The target is an Smr domain-containing protein from Bacillota.

Target sequence: MISSTIDLHQLTVVEAKDELDRTMDRLPKGTLELVVIHGFRHGQRLKSFVNRYQHPRINRKMKTLNPGQTIFVLKL

Starting nanobody, numbered sequentially along the chain: QVQLQESGGGLVQAGGSLRLSCTTSGLTSDLLLMSWFRQAPGEEREFVGAIRLRFGKTDYADSVKGRFTISRDNAKNTFYLQMNSLKTEDTAVYYCAAAETLDLRNAGAYNYWGQGTQVTVSS

This is the structural model for those sequences.
């Protein structure tokens, strides 16, 4: 399984959007999941941003036992 | 071609300070991270800290927070690791590394590595 990780914690929403857009546009074909680390102790803004984030390559989003991360399951 | 070279290592007494340099050349716009890792004998490489190249924000391992600081000098193409209040457990080979992803703490995600510089902290 091909999985990538992006760590957005401590970024502002504007910075996080810029980095996430760049990453999503450039992920190699065949990448199955992107693990998005957003934290939860720096307010709710970054977690909410990640929850609302949309990109054509995202199939669905999954929660894990770690409340500071969200998994983007990507379209094939 | 991206090249990284560390310097500034040496022997220092506990409680002392040392500044490491990472001189860079050939950096591309694809690079997103410059980070420091360290490795003591018989151990795996350990994340020390990172600077995010596009926004300048830094992050550190808990074991060094408040004691170590990363900075950059764009005119000299150099990144620094300022190490204060050094402890004997900080003894290691220190590496600078660069990555094209934002997977900060994962050494396996880093594309380019320096050769390392030895830091020895005596009591």
């Amino acid at each position: 399984m091909i999985s990538s990780t992006i760590d957005l914690h401590q970024l502002t929403v504007v910075e996080a959007k810029d980095e996430l857009d760049r990453t999503m546009d450039r992920l190699p074909k065949g990448t199955l999941e992107l693990v998005v680390i957003h934290g939860f102790r720096h307010g709710q803004r970054l977690k909410s941003f990640v929850n609302r984030y949309q990109h054509p390559r995202i199939n669905r989003k999954m929660k894990t036992l770690n409340p500071g991360q969200t998994i983007f399951v990507l379209k094939l | 071609q991206v090249q990284l070279q560390e310097s500034g290592g040496g022997l220092v007494q506990a409680g002392g300070s040392l500044r490491l340099s990472c001189t860079t050349s050939g950096l591309t716009s694809d690079l997103l991270l410059m980070s420091w890792f360290r490795q003591a004998p018989g151990e795996e490489r350990e994340f020390v800290g990172a600077i995010r190249l596009r926004f300048g924000k830094t992050d550190y391992a808990d074991s060094v927070k408040g004691r170590f600081t990363i900075s950059r000098d764009n005119a000299k193409n150099t990144f620094y690791l300022q190490m204060n209040s050094l402890k004997t457990e900080d003894t290691a080979v220190y590496y600078c590394a660069a990555a094209e992803t934002l997977d900060l703490r994962n050494a396996g995600a880093y594309n380019y590595w320096g050769q390392g510089t030895q830091v020895t902290v005596s009591s």

All structures and binding effects were predicted by computation, not measured.

The first variant carried K57V, and predicted binding was essentially unaffected. In the binder's CDR2, Lys57 had formed a salt bridge with target Glu15 and a hydrogen bond to the backbone of target Gln10. Valine instead packed against target Gln10 and Leu11, perhaps an even trade of polar bonds for nonpolar contact. The parent sequence, meaning the best design so far, kept lysine.

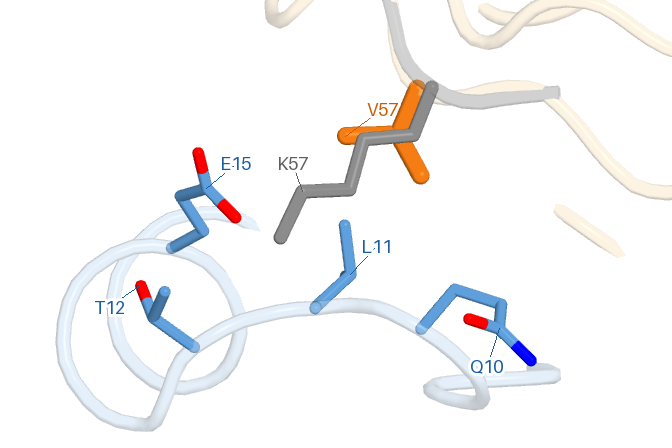
K57V is shown with the old side chain in gray, the new one in orange, and target Gln10, Leu11, Thr12 and Glu15 in blue. Only one of the repeated predictions is pictured each time, with dashes for its possible hydrogen bonds; the text follows the consensus of the predictions, so the two can differ.

After L102S, the binder was predicted to hold the target more tightly than the parent sequence did. Leu102 in CDR3 had rested against target Ile6 and Glu19. Serine kept the backbone hydrogen bond with target Asp7 and added a hydrogen bond to Glu19, while binder Arg52 moved its salt bridge from Asp7 to Glu19. A small hydroxyl group probably suited that carboxylate better than a hydrocarbon did. The edit was carried forward.

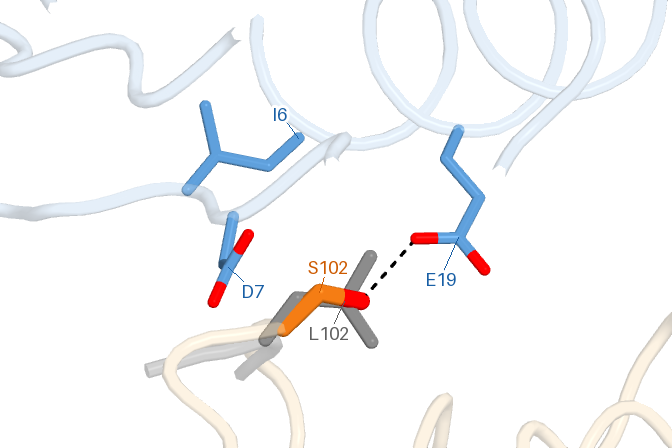
L102S is shown beside target Ile6, Asp7 and Glu19.

For D30N/T58S, the computed effect on binding was favorable. Asp30 in CDR1 had made a salt bridge with target Arg26, whereas asparagine packed there without the charge pairing. Position 58 in CDR2 only grazed target Gln10 with either residue. These contacts did not explain the gain, and neither edit could be credited alone. Both entered the parent sequence.

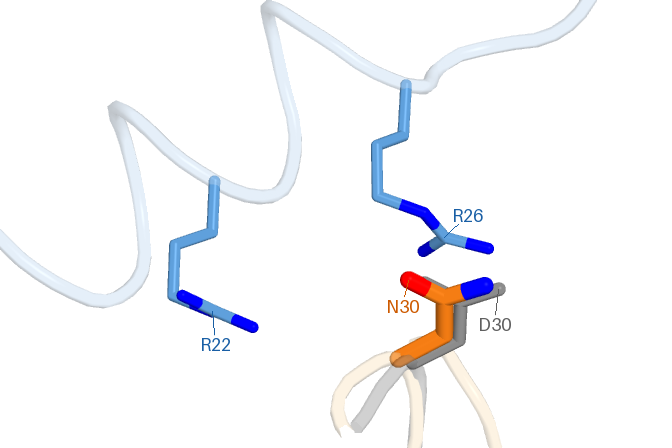
D30N is shown near target Arg22 and Arg26.

The R54Y/D103T variant was compared with the parent sequence, and its predicted binding was far worse. Arg54 in CDR2 had formed a salt bridge with target Asp18 and lain against target Arg22 despite their like charges. Asp103 in CDR3 had contacted target Thr5. The variant could not be placed reliably on the target, so the missing salt bridge was only a possible cause.

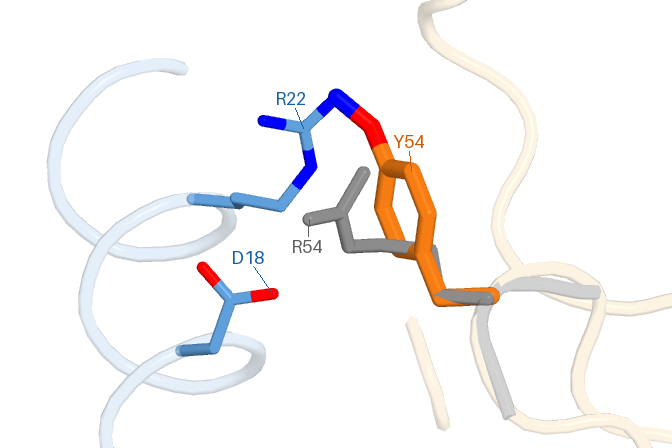
R54Y is shown with target Asp18 and Arg22.

By the model's reckoning, R52H/R54K was a much weaker binder than the parent sequence. Arg52 in CDR2 had hydrogen-bonded to the target backbone at Asp7 and His9, touched Leu11 and paired with Glu19. No dependable binding mode emerged for the variant. Lysine preserved the charge at position 54, but the shorter, mostly neutral histidine was unlikely to reproduce the Arg52 network. Either edit could have contributed.

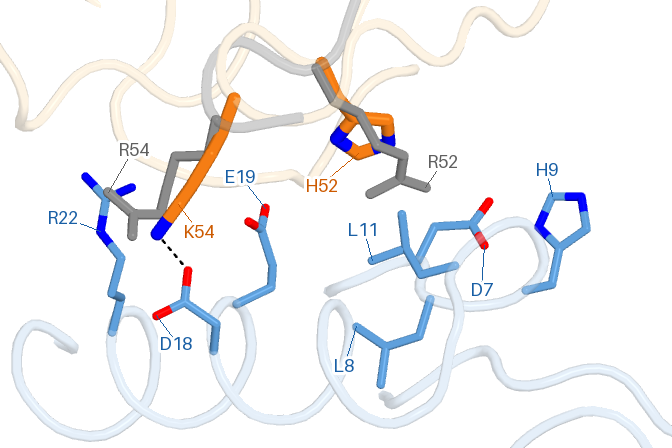
R52H/R54K is shown among target Asp7, His9, Leu11, Asp18, Glu19 and Arg22.

Next came R52H/K57I, which greatly diminished predicted binding. It removed the binder's Arg52 along with the Lys57 charge that had paired with target Glu15, and the modelled complex was again uncertain. Since valine had earlier been tolerated at position 57, suspicion fell mainly on R52H, although that edit was never tested alone.

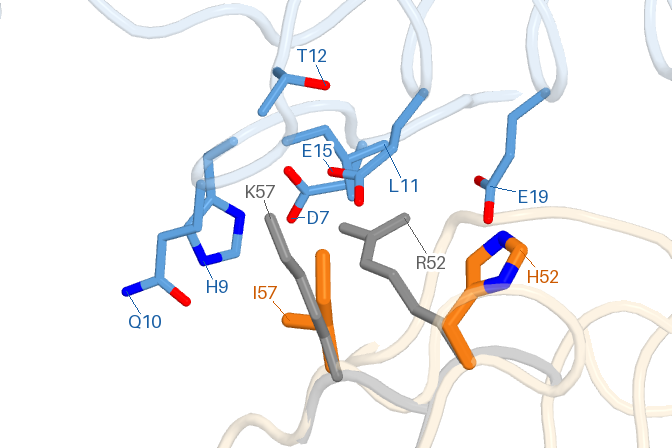
R52H/K57I, laid onto the parent sequence's pose, is shown with target Asp7, His9, Gln10, Glu15 and Glu19.

With R54T/K57L, the modelled grip on the target was far looser than that of the parent sequence. Neither new side chain could replace the salt bridges to target Asp18 and Glu15, and no trustworthy arrangement was found. Removing positive charge from CDR2 plausibly spoiled its match to this acidic face of the target helix.

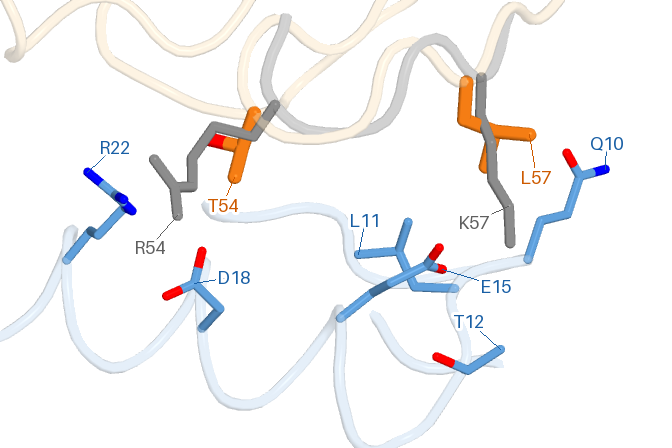
R54T/K57L is shown with target Gln10, Glu15, Asp18 and Arg22.

The predicted effect of F55Y on binding was unfavorable. Phe55 in CDR2 had lain across target Glu15, Asp18 and Glu19. Tyrosine packed against target Leu11, Glu15 and Glu19 and hydrogen-bonded to Asp18 and the Glu15 backbone, while binder Lys57 lost its packing against Glu15. The new bonds may not have repaid the cost of burying a hydroxyl and disturbing a neighbor.

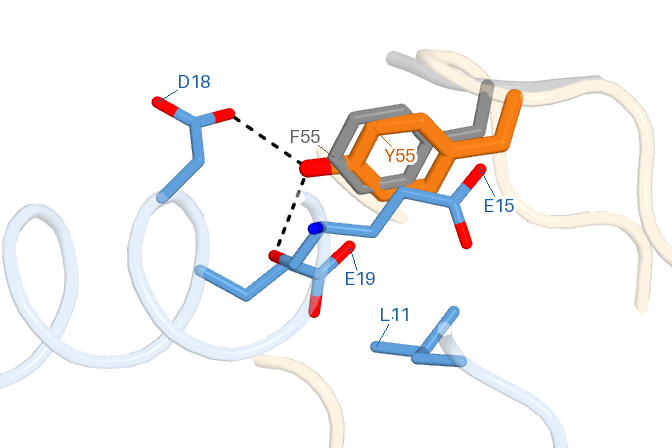
F55Y is shown against target Leu11, Glu15, Asp18 and Glu19.

Set against the parent sequence, S29N/F55Y was judged worse in computed binding. Binder Tyr55 repeated its contacts, with the same loss of Lys57 packing. In CDR1, Ser29 had only brushed target Arg22, and asparagine stayed at the fringe of target Arg22 and Arg26, apparently offering too little to offset the tyrosine.

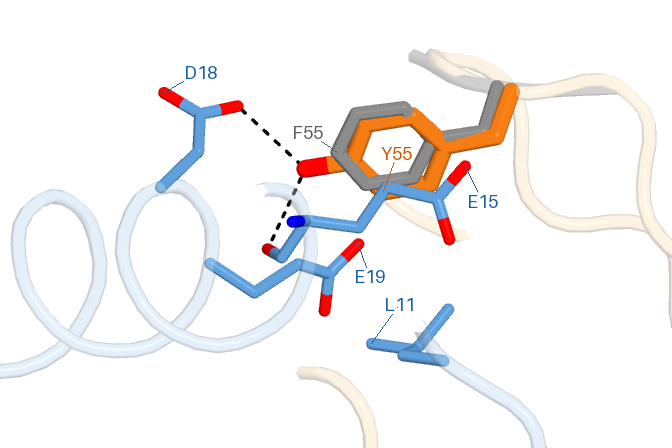
F55Y in the S29N/F55Y variant is shown with target Leu11, Glu15, Asp18 and Glu19.

The model rated S58L a weaker binder than the parent sequence. Like serine, leucine scarcely reached target Gln10. However, binder Phe55 lost its packing against target Glu19, as did binder Lys57 against target Glu15, suggesting that the larger side chain acted indirectly by unsettling CDR2.

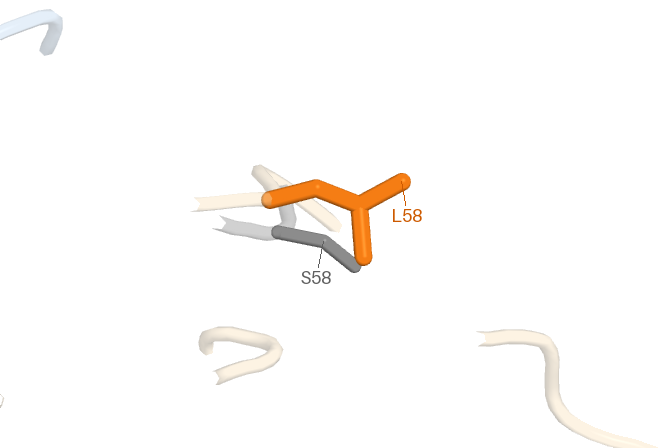
S58L is shown with no target residue close enough to be drawn.

When F55I was examined, predicted binding was diminished. Isoleucine retained contact with target Glu15 but no longer reached Asp18 or Glu19. A branched side chain seemingly could not cover the helix as the flat ring had, and Phe55 stayed in the parent sequence.

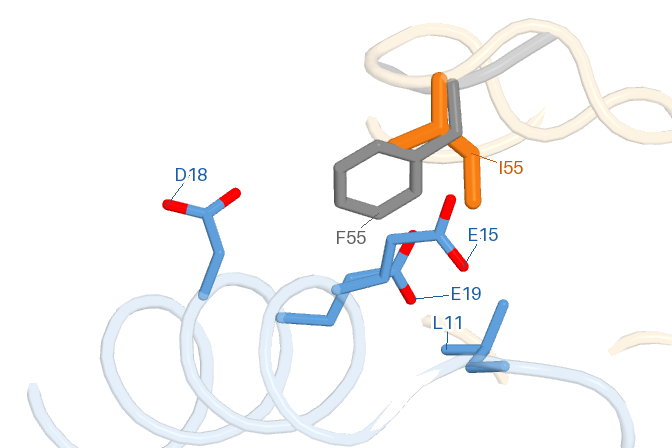
F55I is shown beside target Leu11, Glu15, Asp18 and Glu19.

After N30D/S102N, the binder was expected to hold on far more loosely than the parent sequence. Binder Asp30 had no lasting contact where asparagine had met target Arg26, while Asn102 kept serine's hydrogen bonds to target Asp7 and Glu19. Nearby, binder Arg52 switched its salt bridge from Glu19 back to Asp7, and binder Phe55 left target Asp18. Arg52 had also paired with Asp7 when position 102 was leucine, hinting that larger residues there disrupted the network, though this variant did not separate the edits.

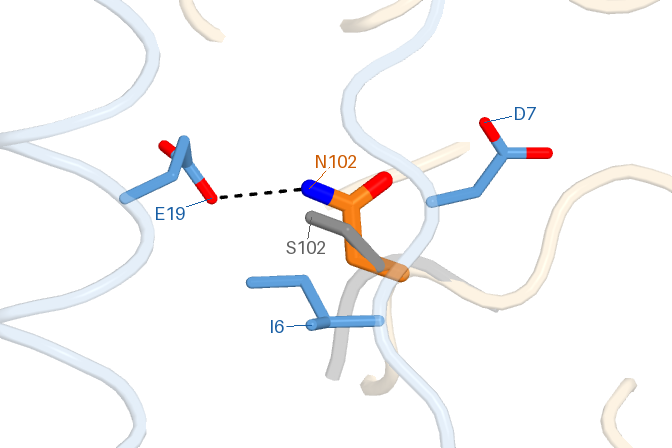
S102N is shown with target Ile6, Asp7 and Glu19.

For T101Y/L104Y, both in CDR3, the modelled effect on binding was favorable. Thr101 had hardly met target Ser4 and Thr5, but tyrosine packed against target Thr23, Arg26, Leu27 and Pro28, where the helix runs into a loop. Binder Tyr104 kept leucine's contact with target Asp7 and added a hydrogen bond to it. The broader interface probably accounted for the gain, and both edits were carried forward.

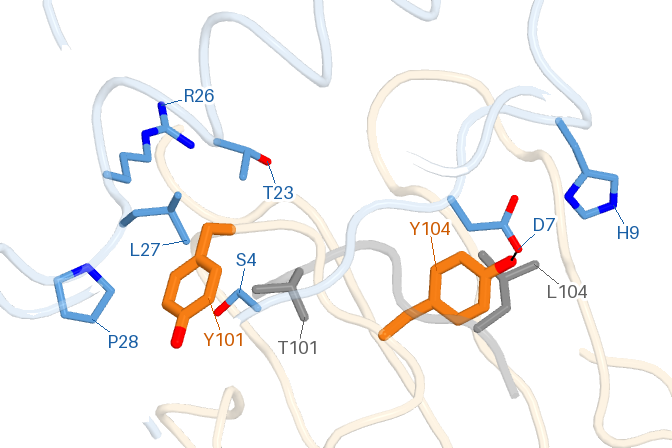
T101Y/L104Y is shown with target Ser4, Asp7, Thr23, Arg26, Leu27 and Pro28.

The Y101G variant was weighed against this new parent sequence, and its predicted binding was far worse. Glycine made no stable contact with the target, giving up the patch that tyrosine had covered, and binder Leu32 came away from target Arg22. This single edit supported an important role for the ring, although glycine's flexibility may have added to the loss.

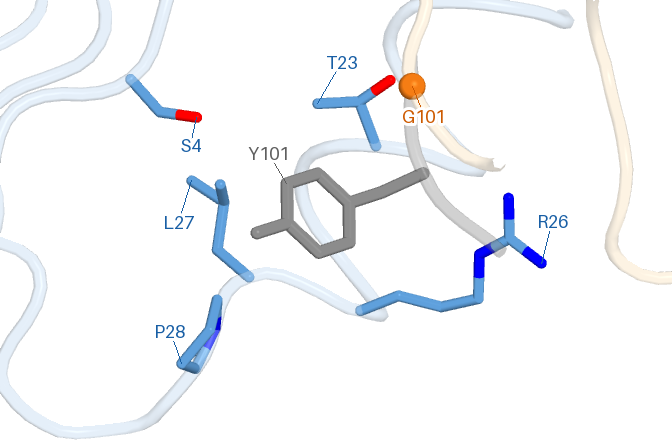
Y101G is shown near target Ser4, Thr23, Arg26, Leu27 and Pro28.

According to the model, F55L/K57S was a much weaker binder than the parent sequence. Binder Leu55 touched target Leu11 and Glu15 but not Asp18, and Ser57 lost lysine's bonds to target Gln10 and Glu15. Unlike the earlier valine, serine offered no packing in return, which may have compounded the loss of the ring.

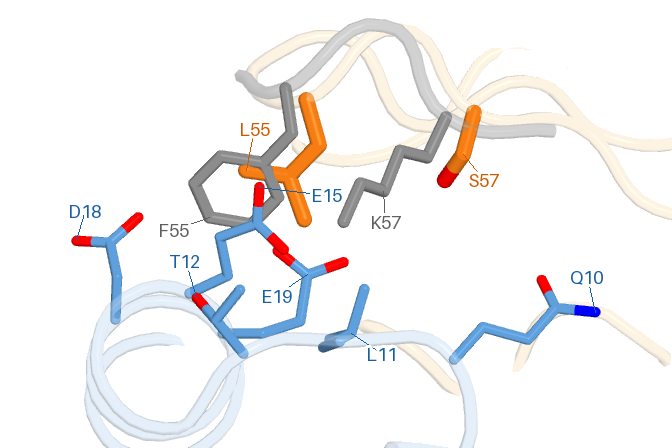
F55L/K57S is shown with target Gln10, Leu11, Glu15, Asp18 and Glu19.

When N30D/Y104L was examined, predicted binding was about unchanged. Binder Asp30 replaced a backbone hydrogen bond to target Arg26 with packing and a salt bridge, while Leu104 lost the hydrogen bond to target Asp7 and made only glancing contact. Unless these effects cancelled, the result suggested that T101Y had driven the earlier gain and S102N the earlier loss. The parent sequence was retained.

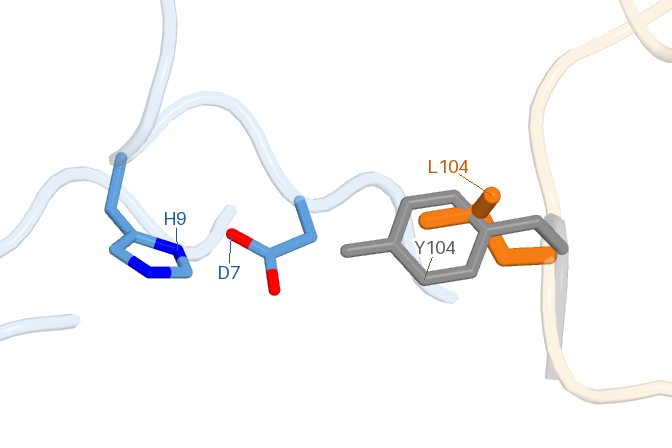
Y104L is shown beside target Asp7 and His9.

The best design carried D30N/T58S/T101Y/L102S/L104Y and was predicted to bind far better than the starting nanobody, with a confidently modelled interface.

Final sequence: QVQLQESGGGLVQAGGSLRLSCTTSGLTSNLLLMSWFRQAPGEEREFVGAIRLRFGKSDYADSVKGRFTISRDNAKNTFYLQMNSLKTEDTAVYYCAAAEYSDYRNAGAYNYWGQGTQVTVSS

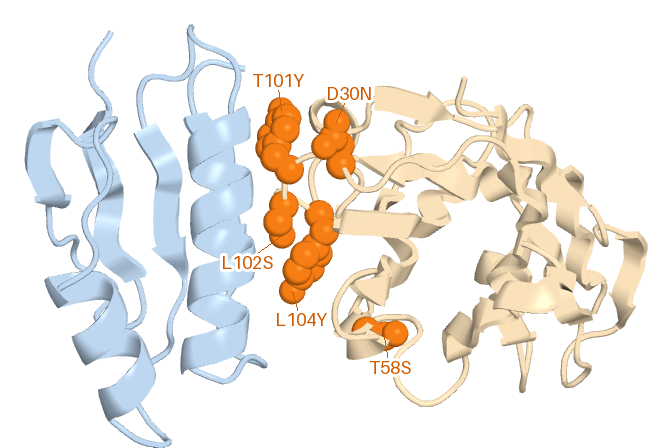
The whole final complex is shown with the target in pale blue, the binder in pale orange, and side chains that differ from the start as orange spheres.

Overall, the predictions favored a positively charged CDR2 facing the target's acidic helix, with binder Arg52, Arg54 and Lys57 paired to target Glu19, Asp18 and Glu15, respectively. Valine was a workable alternative at position 57 in the starting design, and phenylalanine was preferred at 55. In CDR3, they favored a large aromatic residue at 101 to cover the end of the target helix and a small hydrogen-bond donor at 102 beside target Glu19. Preferences at binder positions 30 and 104 were less clear.

The single edits to avoid, by prediction, were tyrosine or isoleucine at 55, bulky leucine at 58 and glycine at 101. Every variant that replaced binder Arg52 or Arg54 also fared far worse, as did those with Ser57 or Asn102, although each of these carried a second edit.